User: The target is an ABM domain-containing protein: MTELIVVVATLRPKQGSAEALSALVEQYVPVGQQDEGNLRYALHEAGEGILVMLEQWRDQQALEAHGANPAFTEFSTAAKDLLDGPLEVKVLRPRPLGDTAKGAL

The starting nanobody, numbered sequentially rather than by an antibody scheme, is: QVQLQESGGGLVQAGGSLRLSCAASGSVLSLSSNGWYRQAPGKQRELVAVIFGGGTYYADSVKGRFTISRDNAKNTVYLQMDSLRPEDTAVYYCNALSIKGSTKLYWGQGTQVTVSS

Model: All structures and binding effects here are computed, not measured.

User: Is there any binding benefit from I99L, in the binder's CDR3?

Model: No predicted benefit, and no harm. I99 rests against target A78, while leucine finds no lasting contact. That small contact appears dispensable here, and the starting design remains the incumbent.

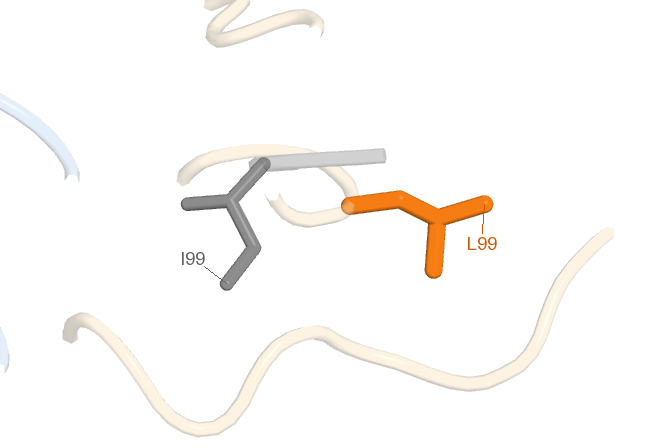
I99L, with the old binder laid onto the new pose, the old side chain gray and the new one orange; target residues, blue in close-ups, are too distant to draw. In every panel, a dashed line is a polar contact in that particular model; the text follows the consensus of the predictions, so the two can differ.

User: True or false: S32D and N34D in CDR1, with V50Y in CDR2, would boost affinity.

Model: False; predicted affinity falls sharply. In the incumbent, S32 lies against target E74, V50 meets target Q27, and N34 grazes Q27. The mutant cannot be placed reliably, so its contacts are unknown. A negative charge near E74 or a bulky ring near Q27 could be responsible, but the trial cannot separate them. None is kept.

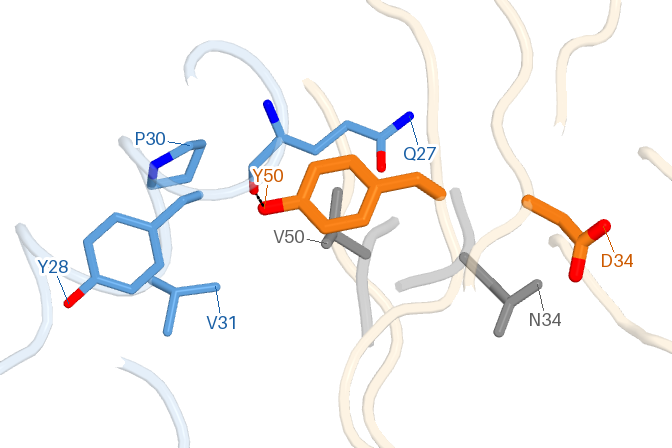
V50Y and N34D with target Q27, Y28, P30 and V31.

User: Would Y57L in CDR2 leave the nanobody binding any differently from the incumbent?

Model: Yes, more weakly in the prediction. Y57 sits against target P30, and leucine touches P30, V31 and Q34. Elsewhere, however, binder F52 loses contact with target L24 and Q27, and binder G53 loses its backbone hydrogen bond to target E74. The local gain seems to come at the expense of the rest of CDR2, and Y57 stays.

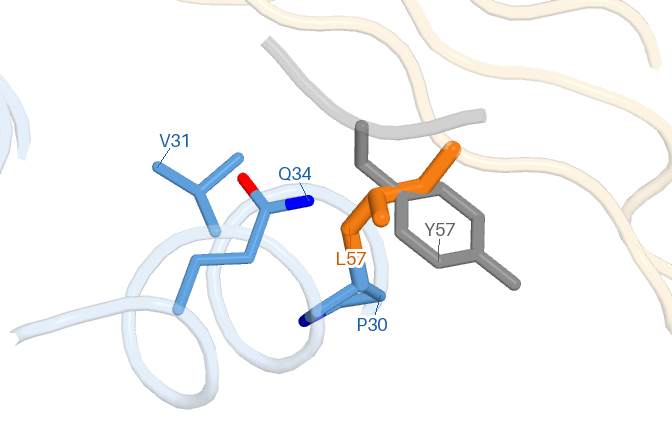
Y57L with target P30, V31 and Q34.

User: Will the target be bound less tightly after T56N in CDR2, with L97Y and L105K in CDR3?

Model: Yes, less tightly, as modelled, so the set is dropped. The contacts do not explain it: binder position 56 keeps its backbone hydrogen bond to target Q34, 97 still meets L24, and 105 still meets A23. Possibly those nonpolar target residues suit leucine better than a larger tyrosine or a charged lysine.

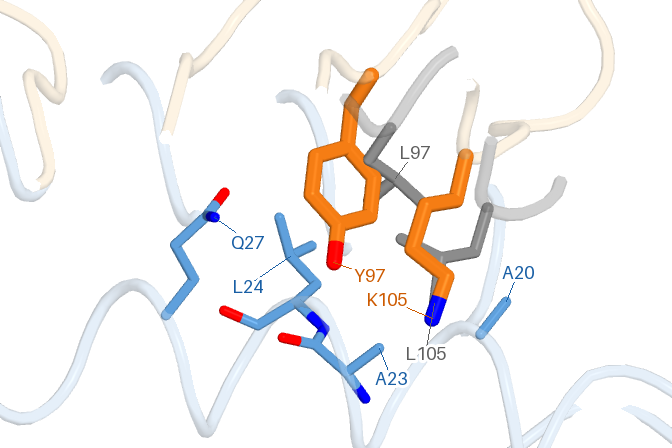
L97Y and L105K with target A20, A23, L24 and Q27.

User: Does binding benefit from S33N in CDR1, F52Y in CDR2 and L105M in CDR3?

Model: No, together they are a large predicted liability. In the incumbent, S33 hydrogen-bonds to target Q27, L105 touches target A23, and F52 nestles among target L24, Q27, Y28, E74 and F75. The mutant has no trustworthy bound arrangement. Burying a hydroxyl at 52 or disturbing the bond from 33 could be costly, though no single mutation can be blamed. The incumbent stands.

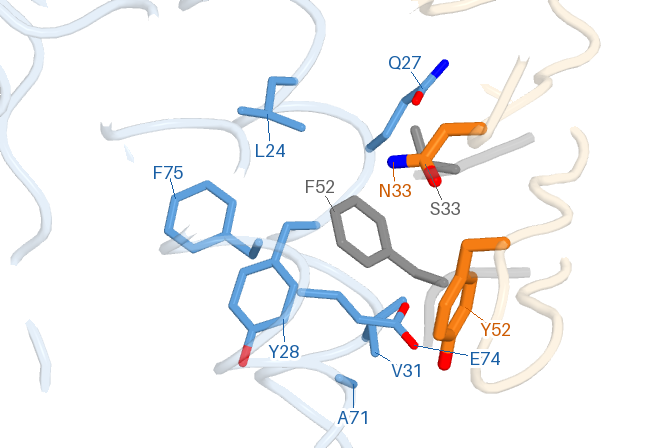
F52Y and S33N with target residues including L24, Q27, Y28, E74 and F75.

User: True or false: Y57N in CDR2 would raise the binder's affinity.

Model: False; computed affinity stays level. Asparagine keeps tyrosine's contact with target P30, and binder framework residue W107 gains a hydrogen bond to target E19. An aromatic ring at 57 therefore seems unnecessary in this design, although leucine fares worse. The mutation is not adopted.

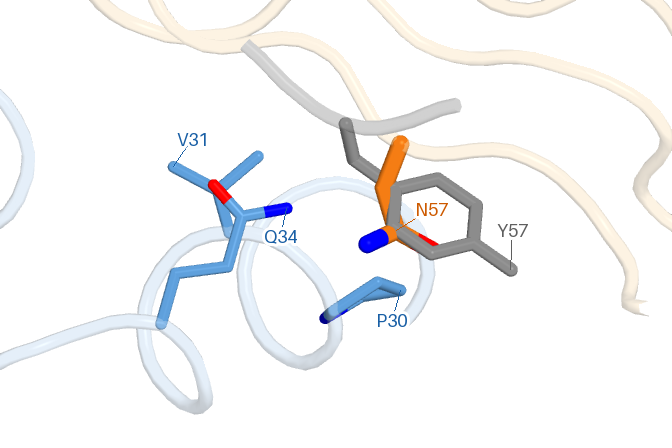
Y57N with target P30, V31 and Q34.

User: Would G53P in CDR2 make the nanobody bind any differently?

Model: No, essentially no differently in the prediction. G53 makes a backbone hydrogen bond to target E74. Proline, which has no backbone NH to donate, leans against E74 instead. The packing may offset the lost bond, and G53 stays.

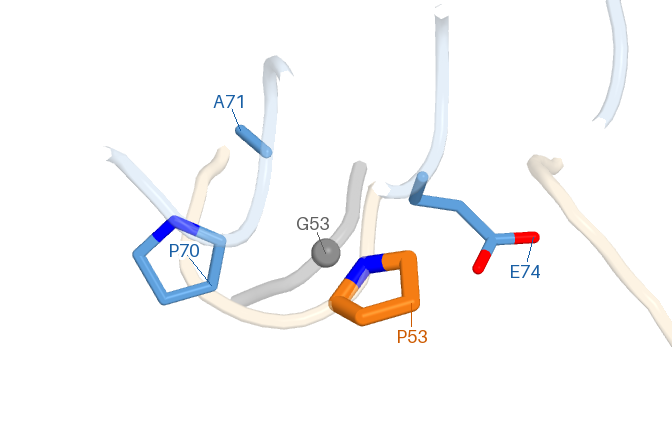
G53P with target P70, A71 and E74.

User: Will the target be held less tightly after T56N alone?

Model: No, it is expected to be held equally tightly. Both residues bond to target Q34 through the CDR2 backbone, which plausibly makes the side chain unimportant. The earlier loss with T56N, L97Y and L105K thus probably involves one or both leucine replacements. The starting design is still the incumbent.

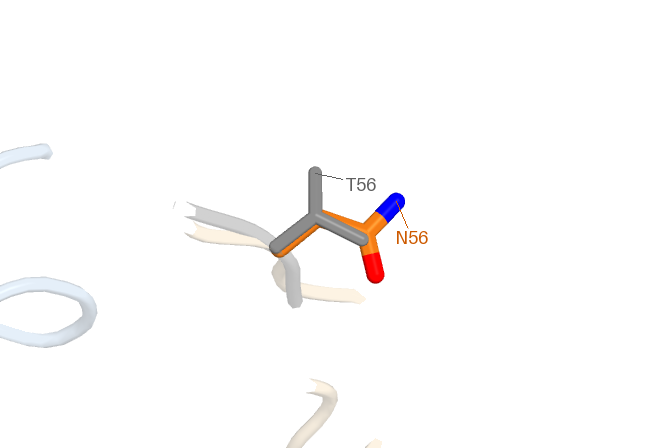
T56N, with no target residue near enough to draw.

User: Any binding benefit from T103V in CDR3?

Model: Yes, a large predicted benefit. T103 lies against target D81 and L82, whereas valine meets A20 and L82. Swapping a hydroxyl for a methyl plausibly suits that nonpolar pair.

The wider interface also shifts, which may contribute. Binder S32 gains a hydrogen bond to target E74, while binder L47 and Y57 pick up target P30 and V31, respectively. Binder V50 leaves target Q27, and the backbone bonds from G53 and T56 disappear. The T103V design becomes the incumbent.

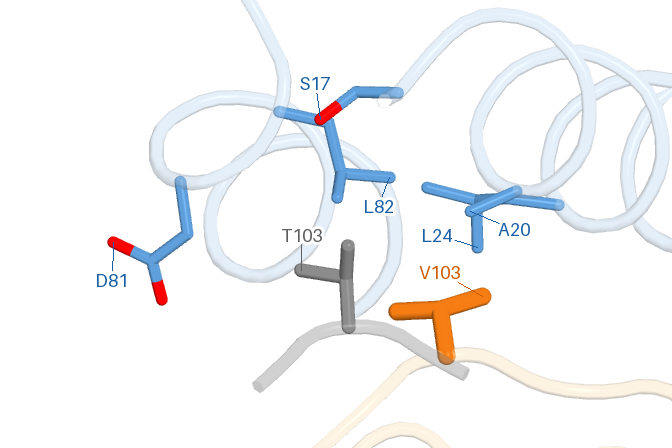
T103V with target S17, A20, L24, D81 and L82.

User: True or false: adding Y57A in CDR2 would boost affinity.

Model: False; predicted affinity goes down. Y57 now spans target P30, V31 and Q34, and alanine reaches only P30 and V31. Binder T56 regains its backbone bond to Q34, but S32 loses its bond to target E74, and binder L47 and V50 come away from P30 and V31. The ring may help support this arrangement, and the incumbent keeps it.

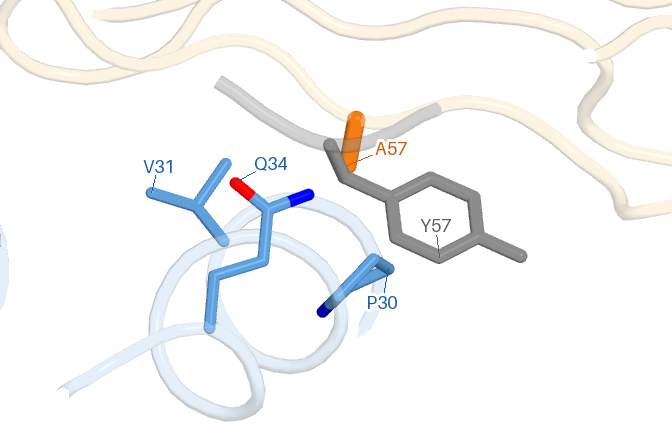
Y57A with target P30, V31 and Q34.

User: Would S32N in CDR1, with G55R and T56I in CDR2, change how the nanobody binds?

Model: Yes, it is predicted to bind far more weakly. N32 preserves the hydrogen bond to target E74. Where G55 and T56 only skim the target, R55 meets V31, hydrogen-bonds to Q34 and forms a salt bridge with D35, while the I56 backbone bonds to Q34. Binder V50 moves from target V31 to Q27, F52 loses V31, and L47 loses P30.

Lost nonpolar packing may outweigh the new polar bonds, which must compete with water, but the contacts do not clearly explain so large a drop. The set is discarded.

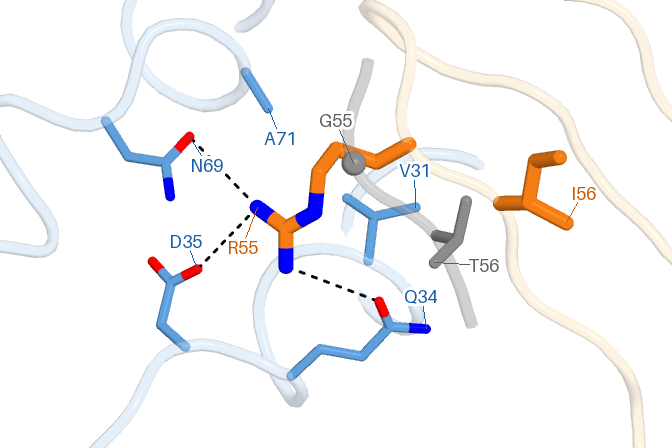
G55R and T56I with target V31, Q34, D35, N69 and A71.

User: Will the target be bound less tightly after G55R and Y57A in CDR2, with I99F in CDR3?

Model: No, more tightly, according to the prediction. F99 keeps isoleucine's contacts with target E74 and A78 and also reaches L24. R55 settles against target V31, which glycine only brushes, while A57 retains P30 but gives up V31 and Q34. Binder framework residue Y37 gains a hydrogen bond to target E26, V50 shifts from V31 to Q27, and T56 recovers its backbone bond to Q34. Binder S32 loses its bond to E74, and L47 leaves P30.

A larger ring filling nonpolar space near L24 is a plausible explanation, especially as Y57A alone is harmful, but I99F is not tested separately. All three mutations join T103V in the new incumbent.

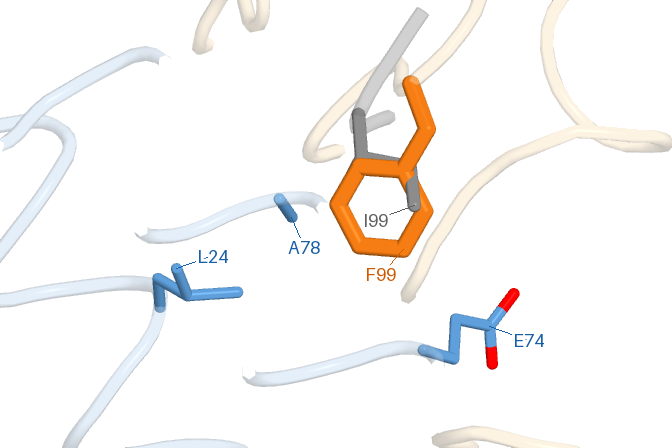
I99F with target L24, E74 and A78.

User: Is there a binding benefit from G54T and T56I in CDR2, with S102G in CDR3?

Model: Neither benefit nor harm is predicted. Binder position 54 has no stable contact either way, 56 keeps its backbone bond to target Q34, and 102 still only grazes target D81. These side chains seem peripheral, and the incumbent is unchanged.

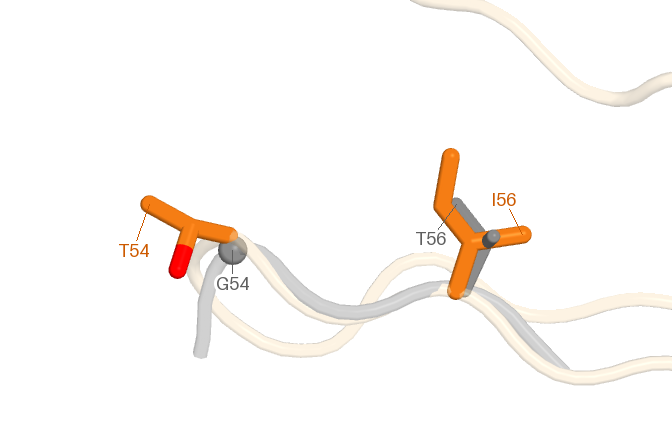
T56I and G54T, with no target residue close enough to show.

User: True or false: N34L in the binder's CDR1 would increase affinity.

Model: False; modelled affinity holds level. Either side chain just brushes target Q27. Binder Y37 and L47 gain packing against Q27, while L105 loses target A20 and W107 loses its hydrogen bond to target E19. These changes may cancel out, and the binder keeps N34.

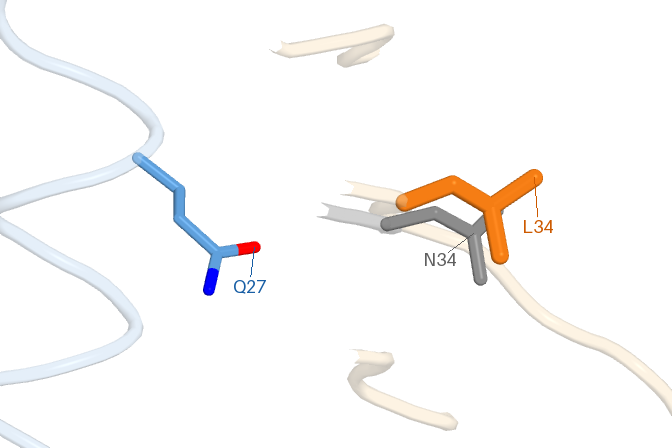
N34L with target Q27.

User: Would T56I alone leave binding any different from the incumbent's?

Model: No, essentially no different, as computed. The CDR2 backbone bond to target Q34 persists with isoleucine, as it does with asparagine, again suggesting that the main chain does the work here. T56 stays.

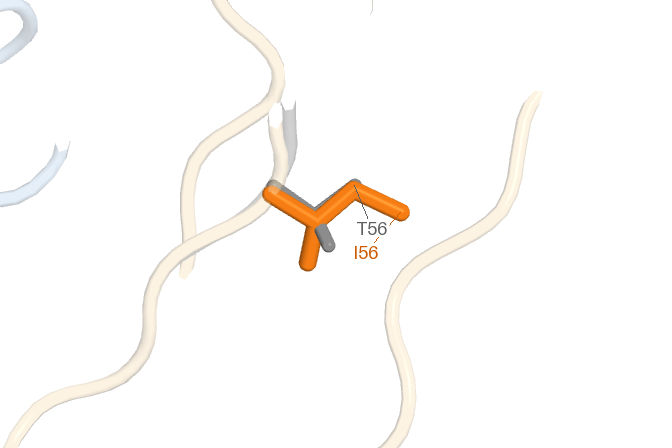
T56I, with no target residue near enough to appear.

User: Will the target be held less tightly after the CDR3 reversion V103T?

Model: No, about equally tightly in the prediction. V103 now lies against target A78, D81 and L82 and makes a backbone hydrogen bond to D81. Threonine keeps that bond and the L82 contact, and hydrogen-bonds to the backbone of A78. Its hydroxyl may now have a partner, so valine's earlier advantage appears to depend on the surrounding design. V103 stays.

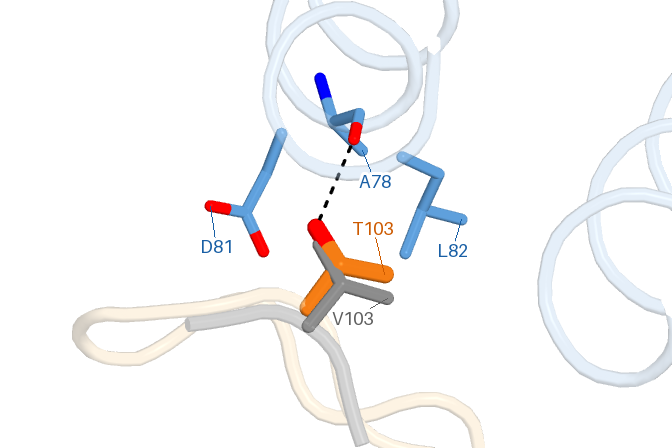
V103T with target A78, D81 and L82.

User: Which design is best overall?

Model: The incumbent, carrying G55R, Y57A, I99F and T103V, is predicted to bind far better than the start, and its interface is modelled with confidence. Its sequence is: QVQLQESGGGLVQAGGSLRLSCAASGSVLSLSSNGWYRQAPGKQRELVAVIFGGRTAYADSVKGRFTISRDNAKNTVYLQMDSLRPEDTAVYYCNALSFKGSVKLYWGQGTQVTVSS

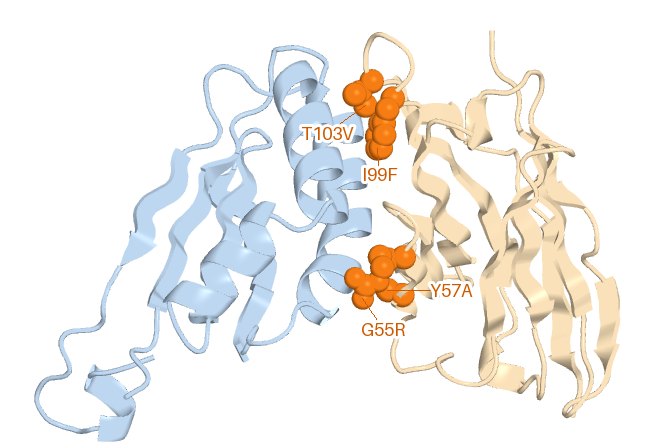
The whole final complex, with the target pale blue, the binder pale orange and the side chains that differ from the start as orange spheres.

User: What does this target want from a binder?

Model: The predictions favor nonpolar packing across its helices, with well-placed hydrogen bonds. At the center, binder F52 sits among target L24, Q27, Y28, E74 and F75. The polar side chains of binder S33, Y37 and N95 bond to Q27, with compact V50 alongside. The case for these residues rests on contacts and combined mutations, since none is changed alone.

In CDR3, the favored design is hydrophobic: L97 and L105 cover the target around A20, A23 and L24, and F99 bridges L24 and A78. Position 103 suits valine near target L82, or threonine when it can find a hydrogen bond.

Binder position 56 bonds to target Q34 through its backbone and accepts varied side chains, and 54 and 102 also appear tolerant. Positions 55 and 57, facing target V31 and P30, depend on context, as R55 and A57 each occur in both improved and weakened designs.

The predictions argue against leucine at 57 and against combinations that put acids at 32 and 34 with bulk at 50, alter S33 and F52 along with L105, or replace L97 and L105 with tyrosine and lysine. They also caution against counting on a new salt bridge when existing packing is lost.